Biochemist: A tryptophan on a target loop lies at the heart of this site, with helices and an arginine-bearing stretch also facing the binder. The target is TsaB, the dimerization subunit of the tRNA threonylcarbamoyltransferase complex, from the Terrabacteria group.

Its sequence is: MRILAIETATSLGSVALLQDGDPVAVITEFVPRRHLEWLAPALRQLLETTGWTVAQVEAVAVSTGPGSFTSLRIGIATAITWARAKGIPAAGVPTLDAVALGTHAAGLVCAMLDVRRGEVAGALYTRDGSIHRIMDDIVGPVAHVVERLPAGPLTFSGDALARYADAVTAMRPDAVLAPRAQWSPTAVSVGRLGWDRLARGEQDDLYRLWPIYARAPVDQA

The starting binder, a nanobody, is: DVQLVESGGGLVQAGGSLRLSCAASGFTFSLNDMYWGRQAPGKGREWVSGINLFGTFTAYASSVKGRFTISRDNAKNTLYLQMNNLKPEDTALYYCVKERVDDDYYVPGEPPSYYWGQGTQVTVSS

Modelled complex:
Amino acid sequence: MRILAIETATSLGSVALLQDGDPVAVITEFVPRRHLEWLAPALRQLLETTGWTVAQVEAVAVSTGPGSFTSLRIGIATAITWARAKGIPAAGVPTLDAVALGTHAAGLVCAMLDVRRGEVAGALYTRDGSIHRIMDDIVGPVAHVVERLPAGPLTFSGDALARYADAVTAMRPDAVLAPRAQWSPTAVSVGRLGWDRLARGEQDDLYRLWPIYARAPVDQA
Amino acid sequence: DVQLVESGGGLVQAGGSLRLSCAASGFTFSLNDMYWGRQAPGKGREWVSGINLFGTFTAYASSVKGRFTISRDNAKNTLYLQMNNLKPEDTALYYCVKERVDDDYYVPGEPPSYYWGQGTQVTVSS
């Protein structure tokens, strides 16, 4: 299965092509506030580099949040427009799941993103060759997220560590911090997680990937 | 300053048509999903239609589906609502609506809030 993956939740934009869950090509760039003008050229370059045509893409995977509002909307809108135009399935991937998969640690992993204004979004996973989510996303001050985590060995990852690493280690002196290179969600991880779902026969309703409208007073069920 | 200025309302006979426009300013229009809402006399506000930032996904209230068409022109920062086969029950103040999200971050599951324009009156006579 040939998958196009789009990850635009942070200032580090990422797109990838995967074949049967394995990355074939990836473009990652620091594109703060430039995702709209970056994304289409990046996708074109990705296809040119691999020699894949648009018709050879069989599914789309996209990160769904948490994330920067504008950049995430651009990525989601691109993914669902592509999926509808080509009549192919799409799979949404929670952003923290992609951070956790990209964190090369066994055991318990807490993925945390800086969601600005003194808050983080965090979630807990077991990692044993693959990831398994243990709790829903918690949003709040870093202390609020960390105090809800179980005792014992724990690896922290995600871009929240850029601001909050000292606070985390003060609260948990035995915490392991993932290397900075592993903090950002990537399209490779989004594509792998999307492929896992698609291989099980799962896919998302494209209107449900457009989440703001699903909660409007207009019932789309 | 977010500004949403509706126009194109008026008095029309049942079965007629109107085209509403919304001139948007004070934000990057092409990066925002947009909506139409309405408020009939003595009733609460209701959603009419929505359109994503690219204009590629649209949705409609069941009461207007098949009669109304939402569209946008990102080069002109303008949202449109084409209203055909109008009925007296379509009589309302029609609003251009923008979702308000924290400027920097989106967290799934948080309830939305909205900016509403001043509205344009549509009156459909029998």

Structural biologist: All the structures and binding effects we discuss are computed, not measured. Numbering is sequential along each chain, with no antibody scheme.

Biochemist: Take V101L/Y105K/Y106W/P108L in the binder's CDR3. V101 touches target F69, Y105 meets target G67, S68 and D114 to R116, Y106 meets target G67, F69, L72 and P211, and P108 rests on target G65 and P66. Should this count as a gain-of-binding variant?

Structural biologist: No, it is predicted to lose binding. L101 keeps F69, but W106 takes over Y105's site, K105 makes only a backbone hydrogen bond to target F69, and L108 moves to target V115 and V139. The loop seems to slip by one residue, which may explain the loss.

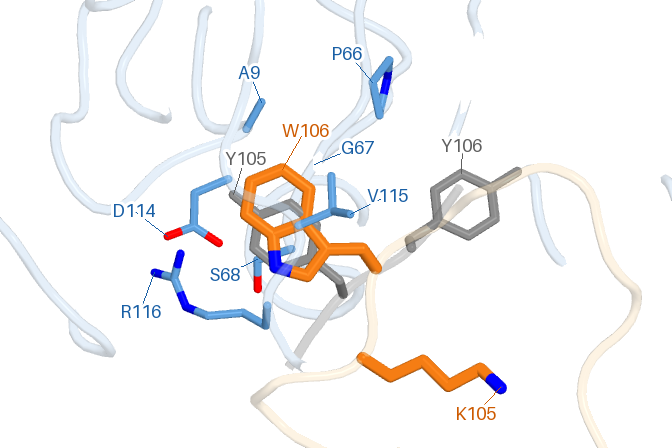
Y106W and Y105K near target G67, S68 and D114 to R116, with old side chains gray, new ones orange and target residues blue. These views use one predicted model apiece and draw its polar contacts as dashes; only those that persist from model to model count as bonds in the text.

Biochemist: Binder V107 touches target P66, while E110 has no steady partner. Would V107I/E110R hurt the grip?

Structural biologist: No, the modelled grip improves, and this becomes the parent sequence. I107 lies against target V115 and V139, and R110 forms a salt bridge with target E119. Added hydrophobic contact and complementary charge could both contribute.

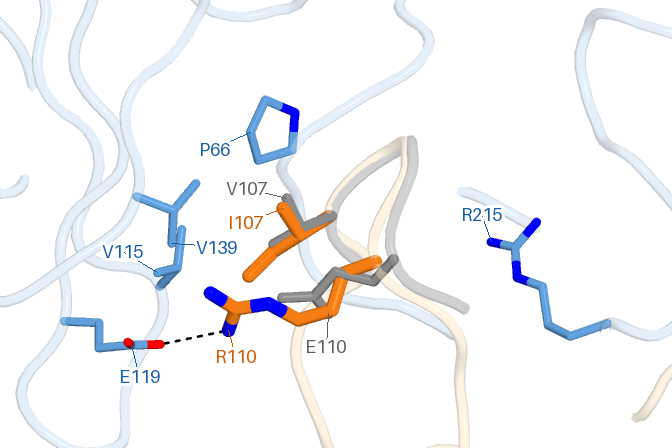
V107I and E110R with target P66, V115, E119 and V139.

Biochemist: In CDR1, L31 touches target L36 and T70, with a backbone hydrogen bond to R73. Is L31E better, worse or the same as the parent sequence?

Structural biologist: Better, by prediction, so it is carried forward. E31 still touches L36 and T70, and binder N52 regains contact with the target tryptophan, W210. The glutamate has no salt bridge, so the contacts don't readily explain the gain.

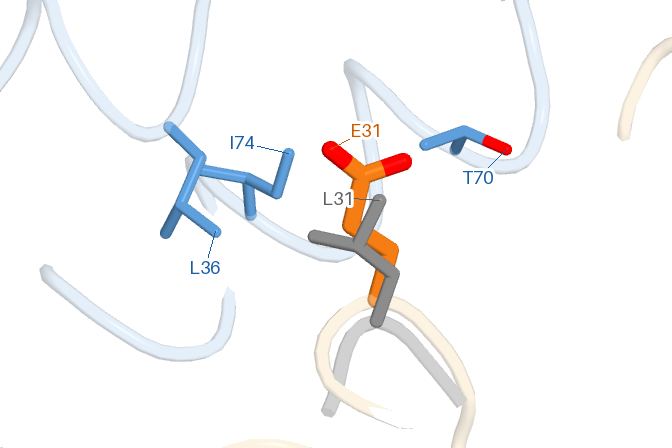
L31E beside target L36, T70 and I74.

Biochemist: F57 in CDR2 nestles among target I80, R84, L206, Y207 and W210, and I107 touches target V115 and V139. How would F57L/I107V change engagement?

Structural biologist: It weakens the predicted engagement. L57 no longer reaches L206, nor V107 V139. Both smaller side chains probably fit less snugly, though their effects can't be separated.

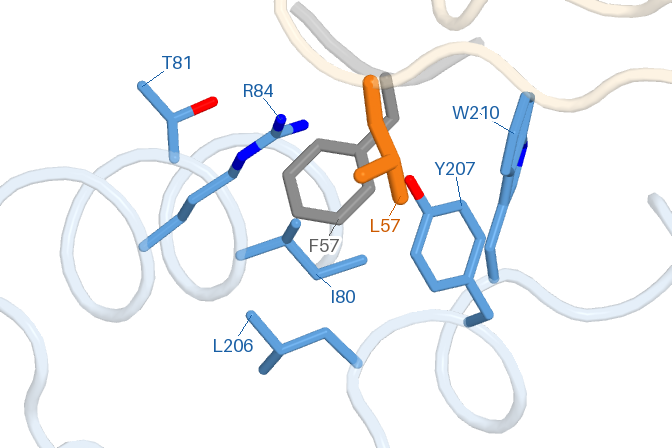
F57L among target I80, R84, L206, Y207 and W210.

Biochemist: F57L/D102E changes that same phenylalanine along with an aspartate that only grazes target R117. Is that a gain-of-binding design?

Structural biologist: No, computed binding falls. E102 still just brushes R117, while L57 gains target Y213 but loses L206 and W210. The missing aromatic ring is the likelier cause.

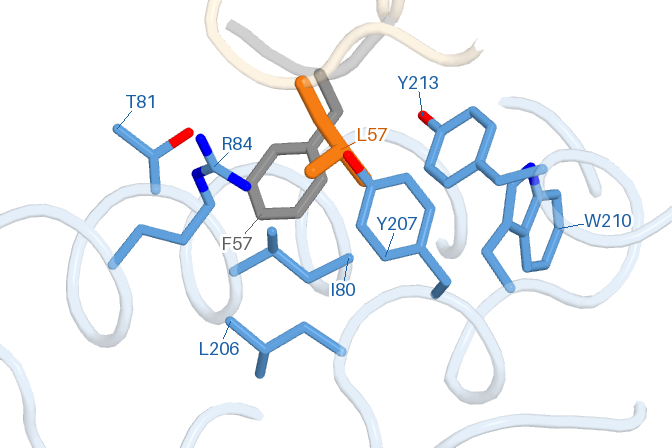
F57L with target I80, L206, Y207, W210 and Y213.

Biochemist: Binder T56 hydrogen-bonds to target T81 and, through backbone, R84, while P112 touches target F69 and Y213. Would T56D/P112Y hurt the grip?

Structural biologist: Yes, it is expected to weaken binding greatly. D56 keeps both bonds, but Y112 loses Y213, and binder D104 loses a salt bridge to target R117. Partly burying a charge or freeing a proline-stiffened loop might be costly.

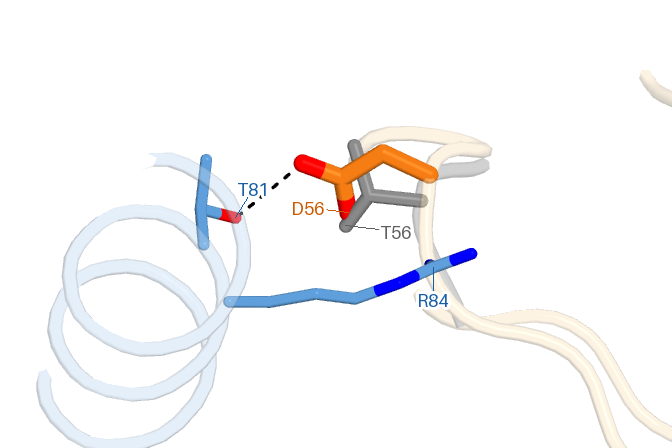
T56D beside target T81 and R84.

Biochemist: Binder L53 lies against R73, I74 and A77 on a target helix. Is L53F better, worse or the same?

Structural biologist: Far worse in the prediction. F53 touches the same residues, but binder E31 loses target T70, and binder Y35 and W47 lose target A214. The ring may be too bulky here, nudging other parts of the nanobody away.

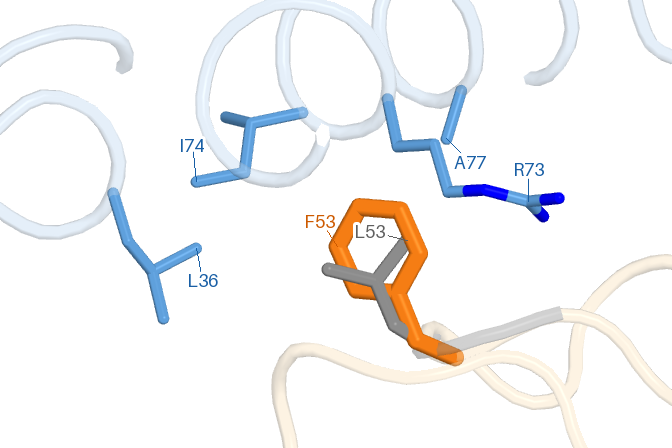
L53F with target L36, R73, I74 and A77.

Biochemist: Binder D102 skims target R117, and R110 pairs with target E119 and has a backbone hydrogen bond to Y213. How would D102R/R110Y change engagement?

Structural biologist: Predicted engagement is about unchanged, so the parent sequence stays. Y110 trades those partners for target V139, and R102 sits near the like-charged R117. Binder D103 takes over from D104 in pairing with R117, so rearranged contacts may offset the losses.

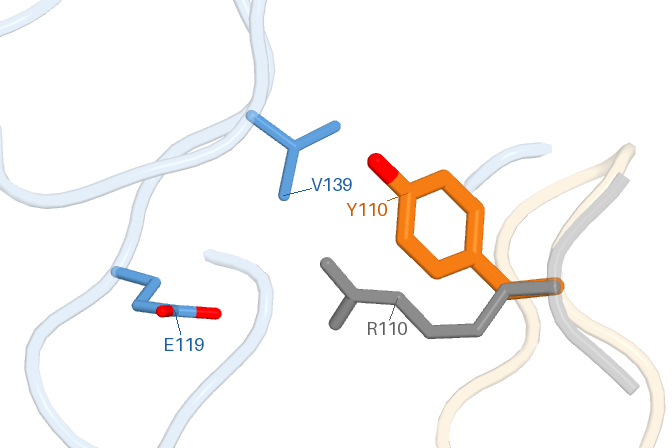
R110Y with target E119 and V139.

Biochemist: Consider N52I/F57L/D102E/P112I. N52 touches target W210, F57 fills its pocket, D102 skims target R117, and P112 meets target F69 and Y213. Should this be considered a gain of binding?

Structural biologist: No, it shows a large predicted loss, and the nanobody shifts on the target. I52 moves to target I212 and I112 to target R215, L57 keeps only I80 and Y207, and E102 has no steady partner. Disturbing several supports at once probably unseats the binder.

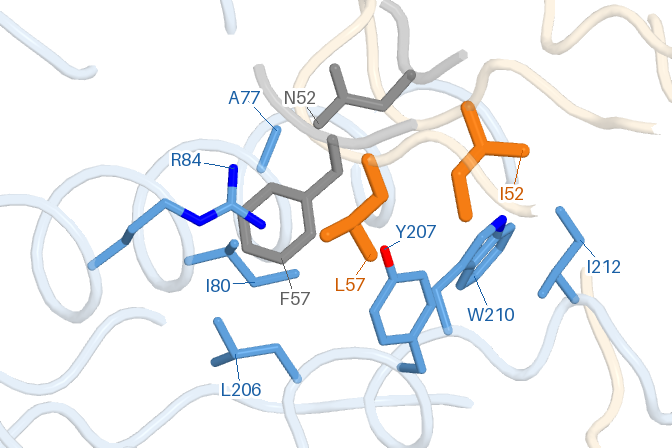
F57L and N52I with target I80, Y207, W210 and I212.

Biochemist: Binder S30 grazes target L36, F54 covers target L36, A77 and T78, D102 skims target R117, and Y105 meets target G67, S68, V115 and R116. Would S30K/F54L/D102E/Y105I hurt the grip?

Structural biologist: No, it is predicted to improve it, and this is the new parent sequence. K30 settles against L36 and E102 forms a salt bridge with R117, which binder D104 gives up. L54 keeps A77, and I105 keeps V115 and R116. The longer reach of lysine and glutamate may help, but no single mutation can take the credit.

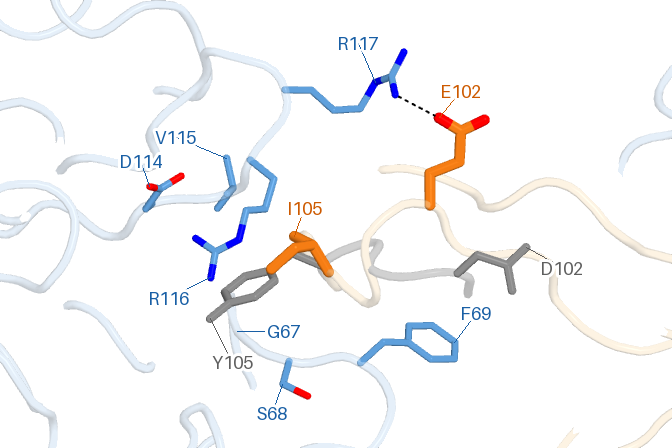
Y105I and D102E with target G67, S68, V115, R116 and R117.

Biochemist: F57 still occupies its pocket, and I107 rests on target V115 and V139. What would F57Y/I107E do to engagement?

Structural biologist: It sharply weakens modelled engagement. Y57 retains only target R84 and Y207, and E107 only V139. Both mutations bring polar groups to largely hydrophobic surfaces, a plausible mismatch.

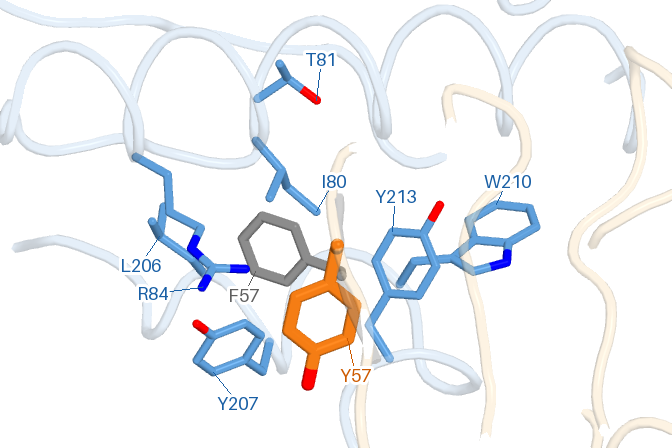
F57Y among target I80, R84, L206, Y207 and W210.

Biochemist: Binder D33 has a salt bridge to target R73 and a hydrogen bond to W210, while G109 hardly reaches target Y213. Is D33N/G109R better, worse or the same?

Structural biologist: Worse, as computed. N33 makes only glancing contacts, although R109 hydrogen-bonds to the backbone of target D137. Losing the charge pair with R73 probably outweighs that addition.

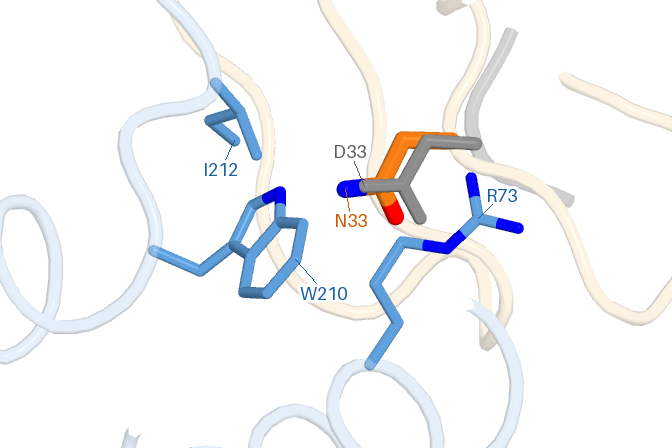
D33N with target R73, W210 and I212.

Biochemist: F57Q alone replaces the ring that meets target I80, R84, L206, Y207 and W210. Does it gain binding?

Structural biologist: No, predicted binding drops. Q57 touches only target Y207 and I212, and binder D33 loses its salt bridge to target R73. This single mutation suggests that the pocket prefers a broad, nonpolar side chain.

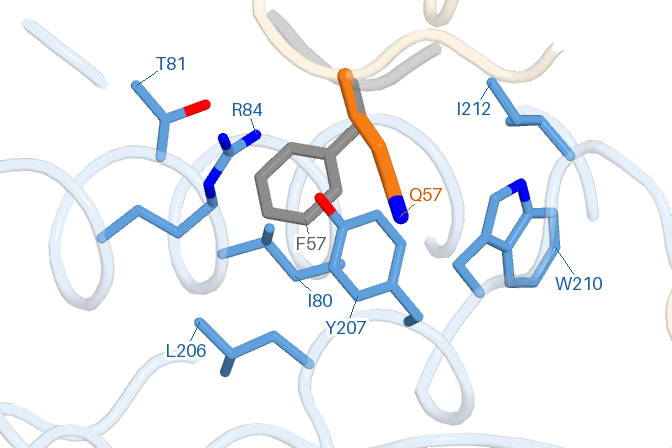
F57Q with target I80, L206, Y207, W210 and I212.

Biochemist: Binder I105 leans on target V115 and R116. Would I105L hurt the grip?

Structural biologist: No, binding is expected to hold about steady, and the parent sequence keeps I105. L105 retains V115 but not R116, so this spot seems tolerant of a change in branching.

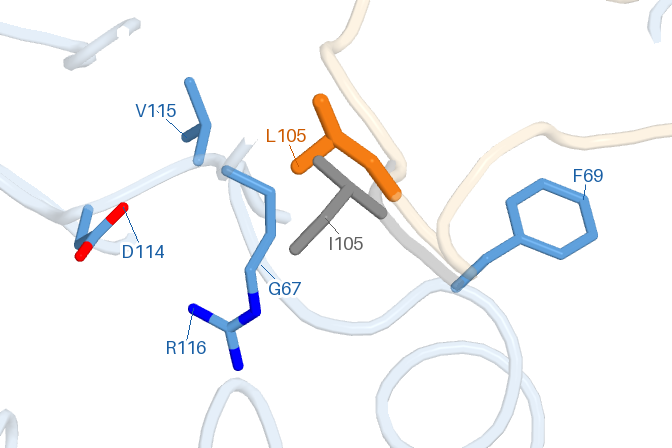
I105L near target D114, V115 and R116.

Biochemist: In F57D/E99F/I105D/Y114L, the original F57 fills its pocket, E99 touches target F69 and pairs with R73, I105 meets target V115 and R116, and Y114 touches target V218. Is it better, worse or the same?

Structural biologist: Far worse, by prediction. D57 forms a salt bridge with target R84 but abandons the hydrophobic contacts. F99 touches target F69 and I212 without the R73 pairing, D105 keeps only V115, and L114 moves to target P217. The new charge pair apparently cannot repay those combined losses.

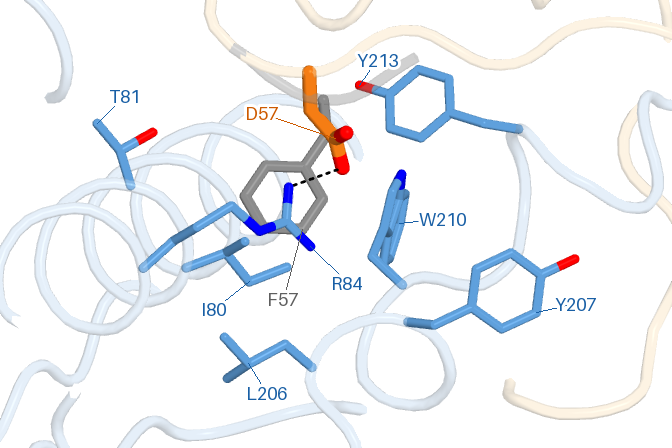
F57D with target I80, R84, L206, Y207 and W210.

Biochemist: Which design comes out best overall?

Structural biologist: The one carrying S30K/L31E/F54L/D102E/Y105I/V107I/E110R. It is predicted to bind far better than the start, with a confidently modelled interface.

Its sequence is: DVQLVESGGGLVQAGGSLRLSCAASGFTFKENDMYWGRQAPGKGREWVSGINLLGTFTAYASSVKGRFTISRDNAKNTLYLQMNNLKPEDTALYYCVKERVEDDIYIPGRPPSYYWGQGTQVTVSS

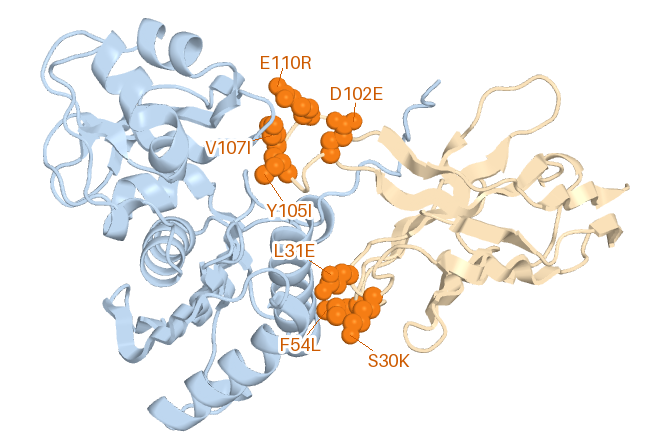
The whole final complex, with the target pale blue, the binder pale orange and side chains that differ from the start as orange spheres.

Biochemist: So what does this target want from a binder?

Structural biologist: The predictions favor phenylalanine at binder position 57, among target I80, R84, L206, Y207 and W210. Every design replacing it fares worse, though only glutamine appears on its own. Against the target helix, they favor leucine over phenylalanine at binder 53, and at 31 they favor glutamate over leucine, for unclear reasons.

In CDR3, the favored design keeps Y106 against target F69 and L72 and places aliphatic side chains by target V115: isoleucine or leucine at 105, and isoleucine at 107. It also matches charges, with binder D33 and E99 facing target R73, E102 facing target R117, and R110 facing target E119. That evidence comes from combined mutations, and the last pairing appears replaceable.

The predictions argue against extra bulk at 53 and polar residues at 57. More tentatively, they discourage acids at 56 or 107, removing the charge at 33, replacing P112, and mutations that push CDR3 out of register.